Mutations in a Minibinder Designed Against Diaminopimelate Epimerase

The starting design was a 77-residue minibinder that laid its second and third helices against diaminopimelate epimerase from a bacterium of the FCB group. All structures and binding outcomes described here were computed, and none was tested by experiment.

Target sequence: MQLKFFKMTGAGNDFIMFDNRSGKIKDPVDLARYVCDRHFGVGADGIILIEKSELADFKMVYFNSDGSFGGMCGNGGRCIAKLAYQLGLVDRKMKFEANGKIYKAEILDHENVRLWLPMPKFKKFNLPLKLGKRIYKAHFVDTGAPHLVLFTEDNDIEDIEQINVNQLGRKLRFHPYFENGTNVNFVSIIDKDTIRMRTYERGVEGETLACGTGSVASVITSVEVKGLKPLVKVKTTSGETLLVNYRNKGERGFVYLEGSAKIICEGKLTYHDK

Starting binder sequence: MNEEEIKRIFQYMTPQEKEQFLYLQEYSAGMIAEIADPKSSEEEKKLARILLDKSLKTMNSLLIKNKKRMEEMEAKQ

Co-folded model of the target and the binder:
Amino acid sequence: MQLKFFKMTGAGNDFIMFDNRSGKIKDPVDLARYVCDRHFGVGADGIILIEKSELADFKMVYFNSDGSFGGMCGNGGRCIAKLAYQLGLVDRKMKFEANGKIYKAEILDHENVRLWLPMPKFKKFNLPLKLGKRIYKAHFVDTGAPHLVLFTEDNDIEDIEQINVNQLGRKLRFHPYFENGTNVNFVSIIDKDTIRMRTYERGVEGETLACGTGSVASVITSVEVKGLKPLVKVKTTSGETLLVNYRNKGERGFVYLEGSAKIICEGKLTYHDK
Amino acid sequence: MNEEEIKRIFQYMTPQEKEQFLYLQEYSAGMIAEIADPKSSEEEKKLARILLDKSLKTMNSLLIKNKKRMEEMEAKQ
Repeated sequence: MQLKFFKMTGAGNDFIMFDNRSGKIKDPVDLARYVCDRHFGVGADGIILIEKSELADFKMVYFNSDGSFGGMCGNGGRCIAKLAYQLGLVDRKMKFEANGKIYKAEILDHENVRLWLPMPKFKKFNLPLKLGKRIYKAHFVDTGAPHLVLFTEDNDIEDIEQINVNQLGRKLRFHPYFENGTNVNFVSIIDKDTIRMRTYERGVEGETLACGTGSVASVITSVEVKGLKPLVKVKTTSGETLLVNYRNKGERGFVYLEGSAKIICEGKLTYHDK
Repeated sequence: MNEEEIKRIFQYMTPQEKEQFLYLQEYSAGMIAEIADPKSSEEEKKLARILLDKSLKTMNSLLIKNKKRMEEMEAKQ
């Protein structure tokens, strides 16, 4: 069959997007493996389907390039919000369902999307994490995904740019304290409203250019442990600065992430549904 | 559970589960060595015992999960 697609990026995380409100895509797992291949397909980190929802304006269904279910991703969430708006499905303010939860998004301008994310379910600060004889001072935040946060200033790391993130991140990612593993975020505080961060992502098993939920976890930790202002600029390896607003006000608390979402190209591809 | 059974169960683990299991095996060996080292302080030994316990529990959880998976897959043959 012929499938209309959009290739999109959110801070260097790329997706092949499909409007599947008709339900004509029967095997998205196989489609993900086919289309995401960089040499035999279009090439992307995953696919995202727009589907019908009874609870919200639409449903986000996300698969990683290997066909595994991706759940919810902050970069992907911004991308689907922009696409839904571009297709005329929604107004600038919208709600969508993903992985059993409702998310709000707002189109701010041509490039930028605000995405409201769940408040953290669990936080534990000042964990001593032993690797050999060395003890790292780390913080844990569950934003719907497990995130470890380490401040360079608390761990004798002079320059965040010189960290071997793939090597040290991997050791912490598999640290026995975390039965199901964790994402690992290294954070250098630039000033009272700005941080630089680098992330080793569980599942990717390497450093990524930007991590939306990692940015949220890092900002939560920076505000709560280091006293930063609630509205924080996050300098990522992608070269994009994300914006996170974290307001810990009990039932009135919220967190949102702002960043870009861009349509790189669109086209049609041939797919043989088996 | 003996070594031969562990090797069989290991073959049913996903690639990420295999990597985790091997990493925790090495980590556990390191914690055992630290506990046995007379140069280790009592505070260091206490932390190492806690982490060893967590490591062994995670390894066992992987074995239990994949033993069940192995038995189900072998029953279909």

The site comprised the target's helix around Arg170 and Phe174, the following loop from His175 to Glu179, and a strand bearing Lys130. From the binder's second helix, Glu19, Gln20 and Tyr23 gathered around Phe174, Leu24 and Tyr27 met Pro176, and Met31 and Glu34 reached Lys130. The third helix ran from Leu47, beside that lysine, to Ser61, beside the target's Glu179. Each round mutated the best design so far, termed the template.

In the first round, p.Thr58Ile left predicted affinity far higher. The binder's threonine had touched only the target's Glu179, whereas isoleucine also reached Pro176. Replacing a hydroxyl with hydrocarbon probably suited the nonpolar proline ring. This variant became the template.

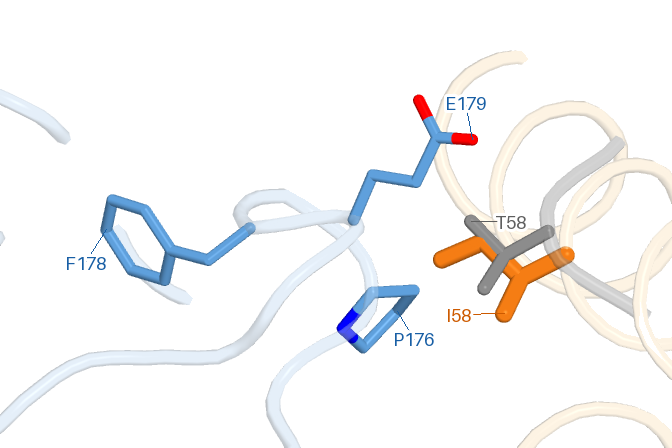
The p.Thr58Ile mutation near target Pro176, Phe178 and Glu179, with the old side chain gray, the new one orange and target residues blue. Throughout, dashed lines are the polar contacts of just the one model drawn; the text follows the consensus of the predictions, so the two can differ.

The substitution p.Gln20Tyr was predicted to underperform the template and was not kept. Both side chains lay against the target's Phe174, but tyrosine lacked glutamine's hydrogen bond to the backbone of Glu179. That loss offered a possible explanation, although the variant also gained packing elsewhere.

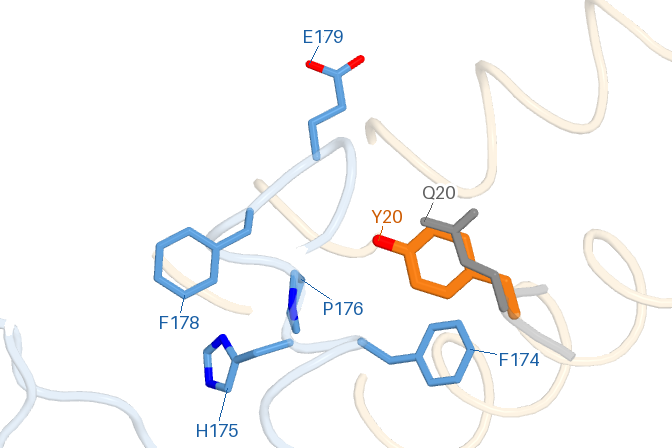
The p.Gln20Tyr mutation beside target Phe174, His175, Pro176, Phe178 and Glu179.

The p.Leu47Trp variant showed essentially unchanged predicted binding, so leucine stayed. In the binder's third helix, tryptophan retained the contact with target Lys130 and spread onto Pro128 and Ile135. This edge of the site evidently had room for a large ring but did not reward it.

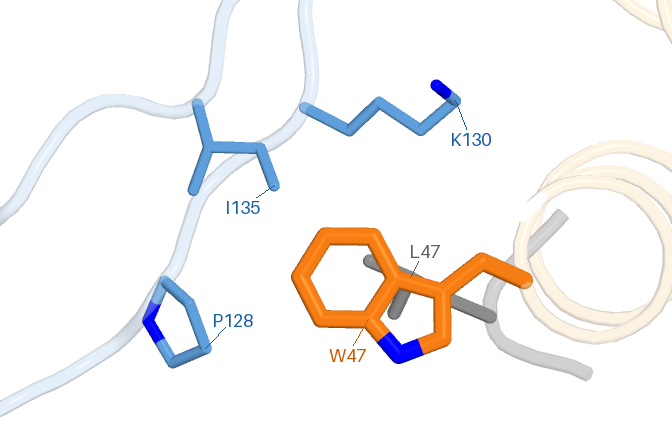
The p.Leu47Trp mutation with target Pro128, Lys130 and Ile135.

Variant p.Tyr27Ile behaved as a poorer binder in the model and was discarded. Tyrosine had rested on the target's Pro176 while hydrogen bonding to His175 and the backbone of Lys130. Isoleucine kept only the proline contact, and the binder's Gln20 also lost its hydrogen bond. Tyrosine's reach and hydroxyl thus seemed useful for linking the target's loop and strand.

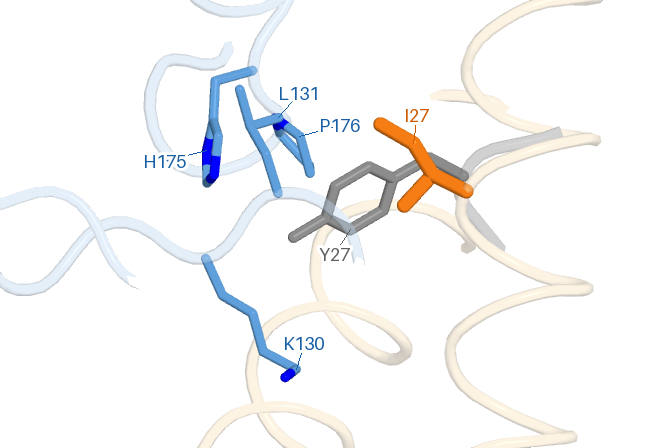
The p.Tyr27Ile mutation among target Lys130, Leu131, His175 and Pro176.

The binder with p.Met31Ala was expected to roughly match the template, which remained in place. Alanine gave up methionine's packing against target Lys130, while the binder's Tyr27, Leu47 and Leu51 picked up contacts. The methionine contact was apparently minor or readily compensated.

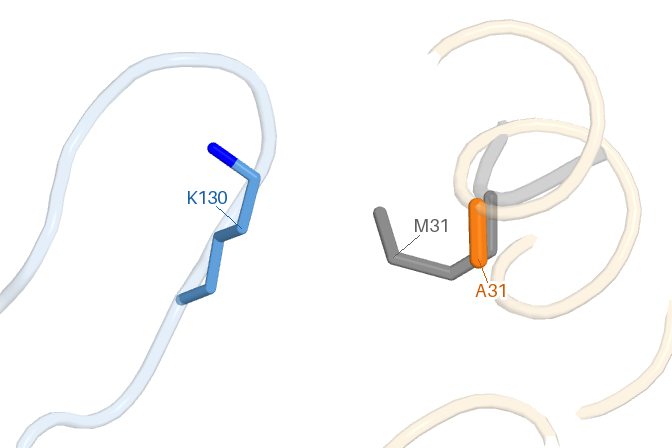
The p.Met31Ala mutation opposite target Lys130.

With p.Glu19Asp + p.Lys54Met, predicted binding improved, and both mutations entered the template. The shorter aspartate preserved the salt bridge to target Arg170 and the contact with Phe174, though it no longer packed against the arginine. Methionine lay on the target's Pro176 and Tyr177 as lysine had, but without bringing a charge to those rings. Either change could have helped, and neither was tested alone.

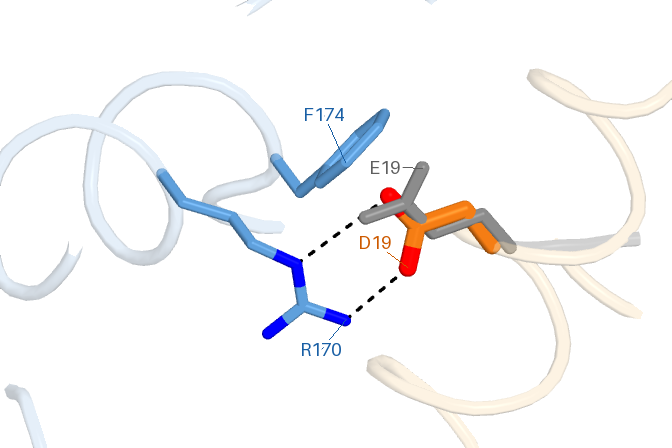
The p.Glu19Asp mutation beside target Arg170 and Phe174.

It would seem that p.Met73Glu left computed affinity about where it was, and it was not adopted. This position lay late in the binder's third helix, where neither residue made lasting contact with the target, so the new charge had no evident partner.

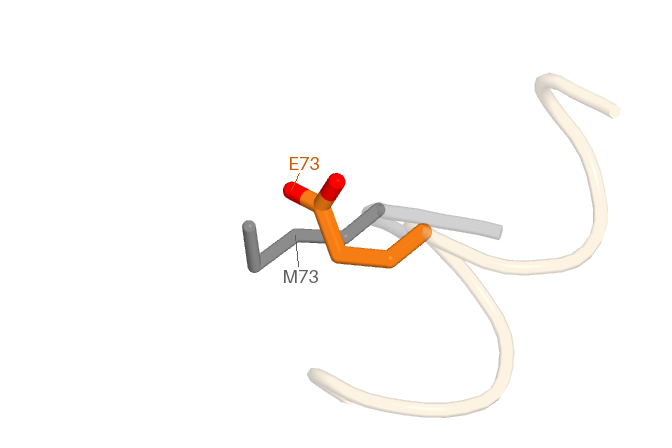
The p.Met73Glu mutation, with no target residue near enough to be drawn.

The pair p.Asp19Tyr + p.Tyr27Lys fell far below the template in predicted binding and was dropped. The variant could not be placed reliably on the target, so its contacts were unknown. It removed both the acid that paired with target Arg170 and the ring that spanned Lys130 and Pro176, and it introduced a positive charge facing a lysine-rich surface. The share owed to each mutation could not be separated.

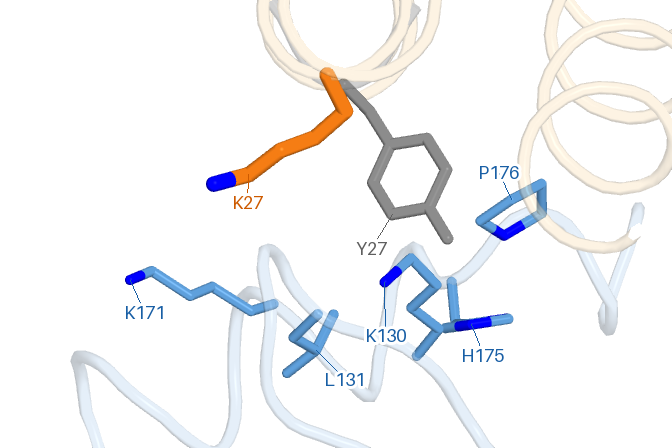
The p.Tyr27Lys mutation, with the variant laid onto the earlier design's pose, near target Lys130, Leu131, Lys171, His175 and Pro176.

Tried on the updated template, p.Gln20Tyr again showed reduced predicted binding and was set aside. This time tyrosine touched the target's Phe174 and hydrogen bonded to the backbone of both Phe178 and Glu179. A missing hydrogen bond therefore could not account for both results. The bulky ring may have fitted less comfortably, but the contacts did not establish why.

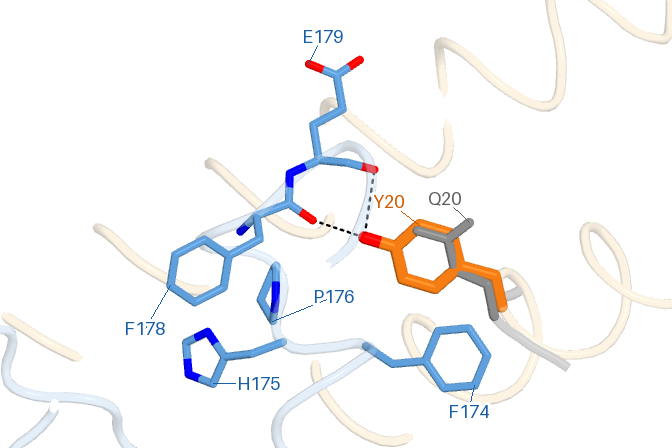
The p.Gln20Tyr mutation on the updated template, with target Phe174, His175, Pro176, Phe178 and Glu179.

Variant p.Ile58Phe was modelled as a much weaker binder, and isoleucine was retained. Phenylalanine kept the contacts with target Pro176 and Glu179 and added Phe178. Touching more of the loop was thus no guarantee of a better fit, perhaps because a broad, rigid ring was awkward there.

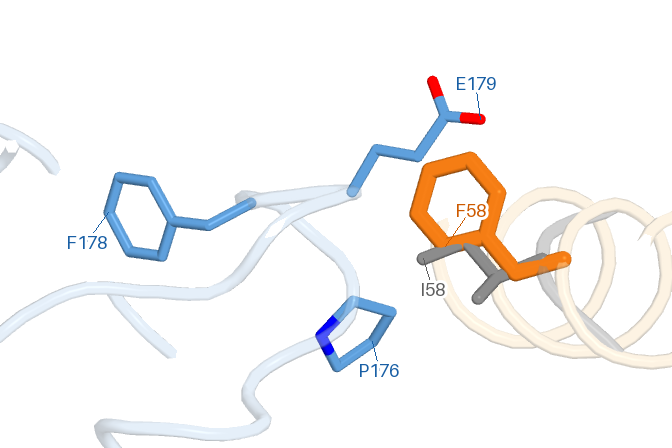
The p.Ile58Phe mutation against target Pro176, Phe178 and Glu179.

The binder with p.Ile58Met was also predicted to trail the template by a wide margin and was not kept. Methionine met the same target residues as isoleucine, but the binder's Met54 lost Pro176 and Gln20 lost its hydrogen bond, while Asp37 gained a salt bridge to target Lys133. Together, the variants at position 58 suggested a need for a side chain that was both nonpolar and compactly β-branched. Threonine offered only the branching, and methionine and phenylalanine only the nonpolar character.

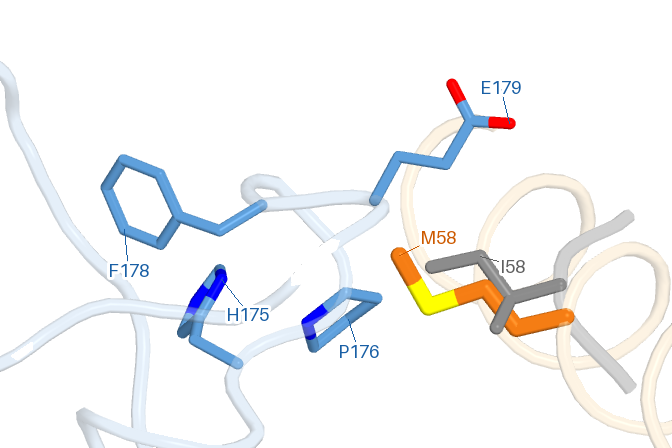
The p.Ile58Met mutation near target His175, Pro176, Phe178 and Glu179.

With p.Asp19Met + p.Leu47Asp, predicted binding weakened, and the template stood. Methionine still touched the target's Phe174 but could not form the salt bridge with Arg170. Aspartate at position 47 lost leucine's contact with target Lys130 and formed no steady ion pair in return, and the binder's Met54 came away from Pro176. Any of these losses might have contributed.

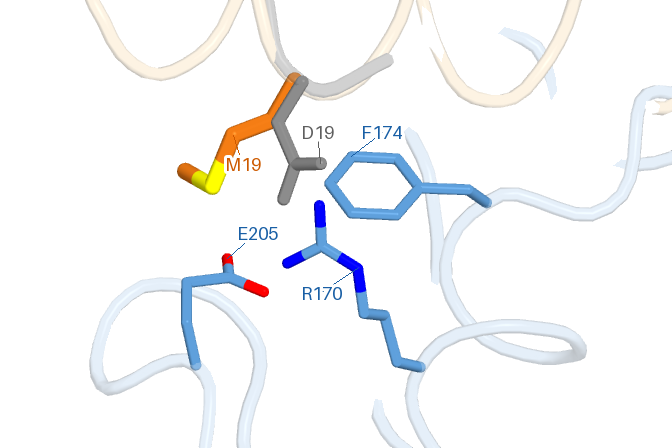
The p.Asp19Met mutation with target Arg170, Phe174 and Glu205.

It would seem that p.Gln16Thr raised predicted affinity, and this variant became the template. In the binder's second helix, glutamine had come to rest against target Glu205. Threonine kept that contact and added Phe174, plausibly by presenting its methyl group to the ring. The gain came even though the binder's Gln20 lost its backbone hydrogen bond to Glu179, suggesting that this bond was dispensable.

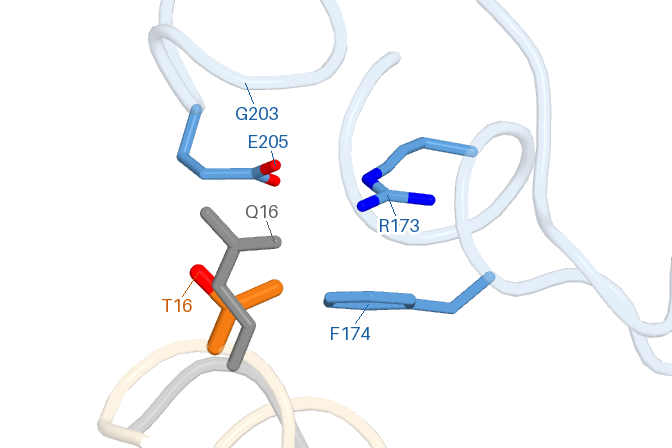
The p.Gln16Thr mutation near target Arg173, Phe174, Gly203 and Glu205.

The substitution p.Leu24Ile was computed to bind about as well as the template and was not carried forward. Both isomers lay against the target's Pro176, although the binder's Ser55 lost touch with that residue in the variant. Branching appeared to matter little at this position.

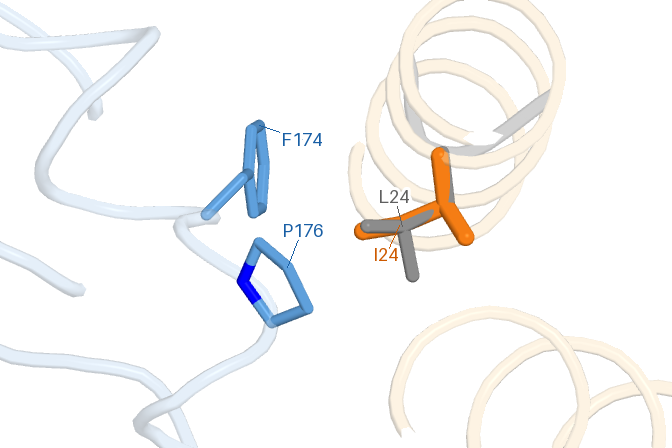
The p.Leu24Ile mutation beside target Phe174 and Pro176.

The best design overall carried p.Gln16Thr + p.Glu19Asp + p.Lys54Met + p.Thr58Ile. It was predicted to bind far better than the starting design, with a confidently modelled interface.

Final binder sequence: MNEEEIKRIFQYMTPTEKDQFLYLQEYSAGMIAEIADPKSSEEEKKLARILLDMSLKIMNSLLIKNKKRMEEMEAKQ

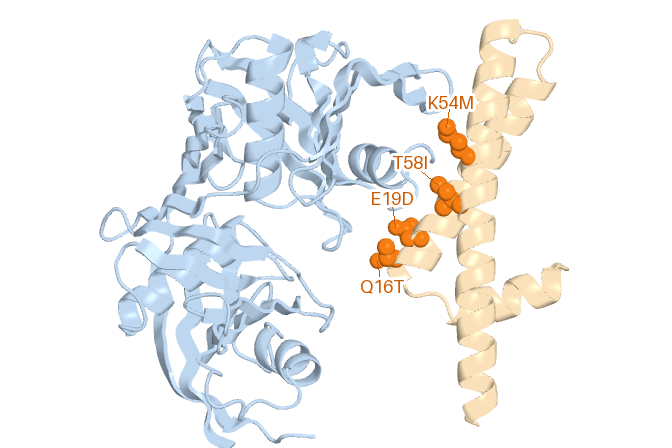
The final complex, with the target pale blue, the binder pale orange and side chains that differ from the start shown as orange spheres.

Overall, the predictions favored close packing around the target's Phe174 and Pro176, flanked by salt bridges. On the binder, Thr16, Asp19, Gln20 and Tyr23 surrounded the phenylalanine, while Leu24, Tyr27, Met54, Ser55 and Ile58 covered the proline. The clearest preferences were for isoleucine at 58, threonine over glutamine at 16, and tyrosine at 27, where it reached the backbone of target Lys130. An acid at 19 facing Arg170 and methionine at 54 were also favored, though only on evidence from paired mutations. The binder's Tyr23 and its Glu34, which paired with Lys130, were never varied, while positions 24, 31, 47 and 73 each tolerated a substitution. The predictions argued against phenylalanine or methionine at 58, tyrosine at 20, isoleucine at 27, and the combinations that removed the acid at 19 while placing a charge at 27 or 47.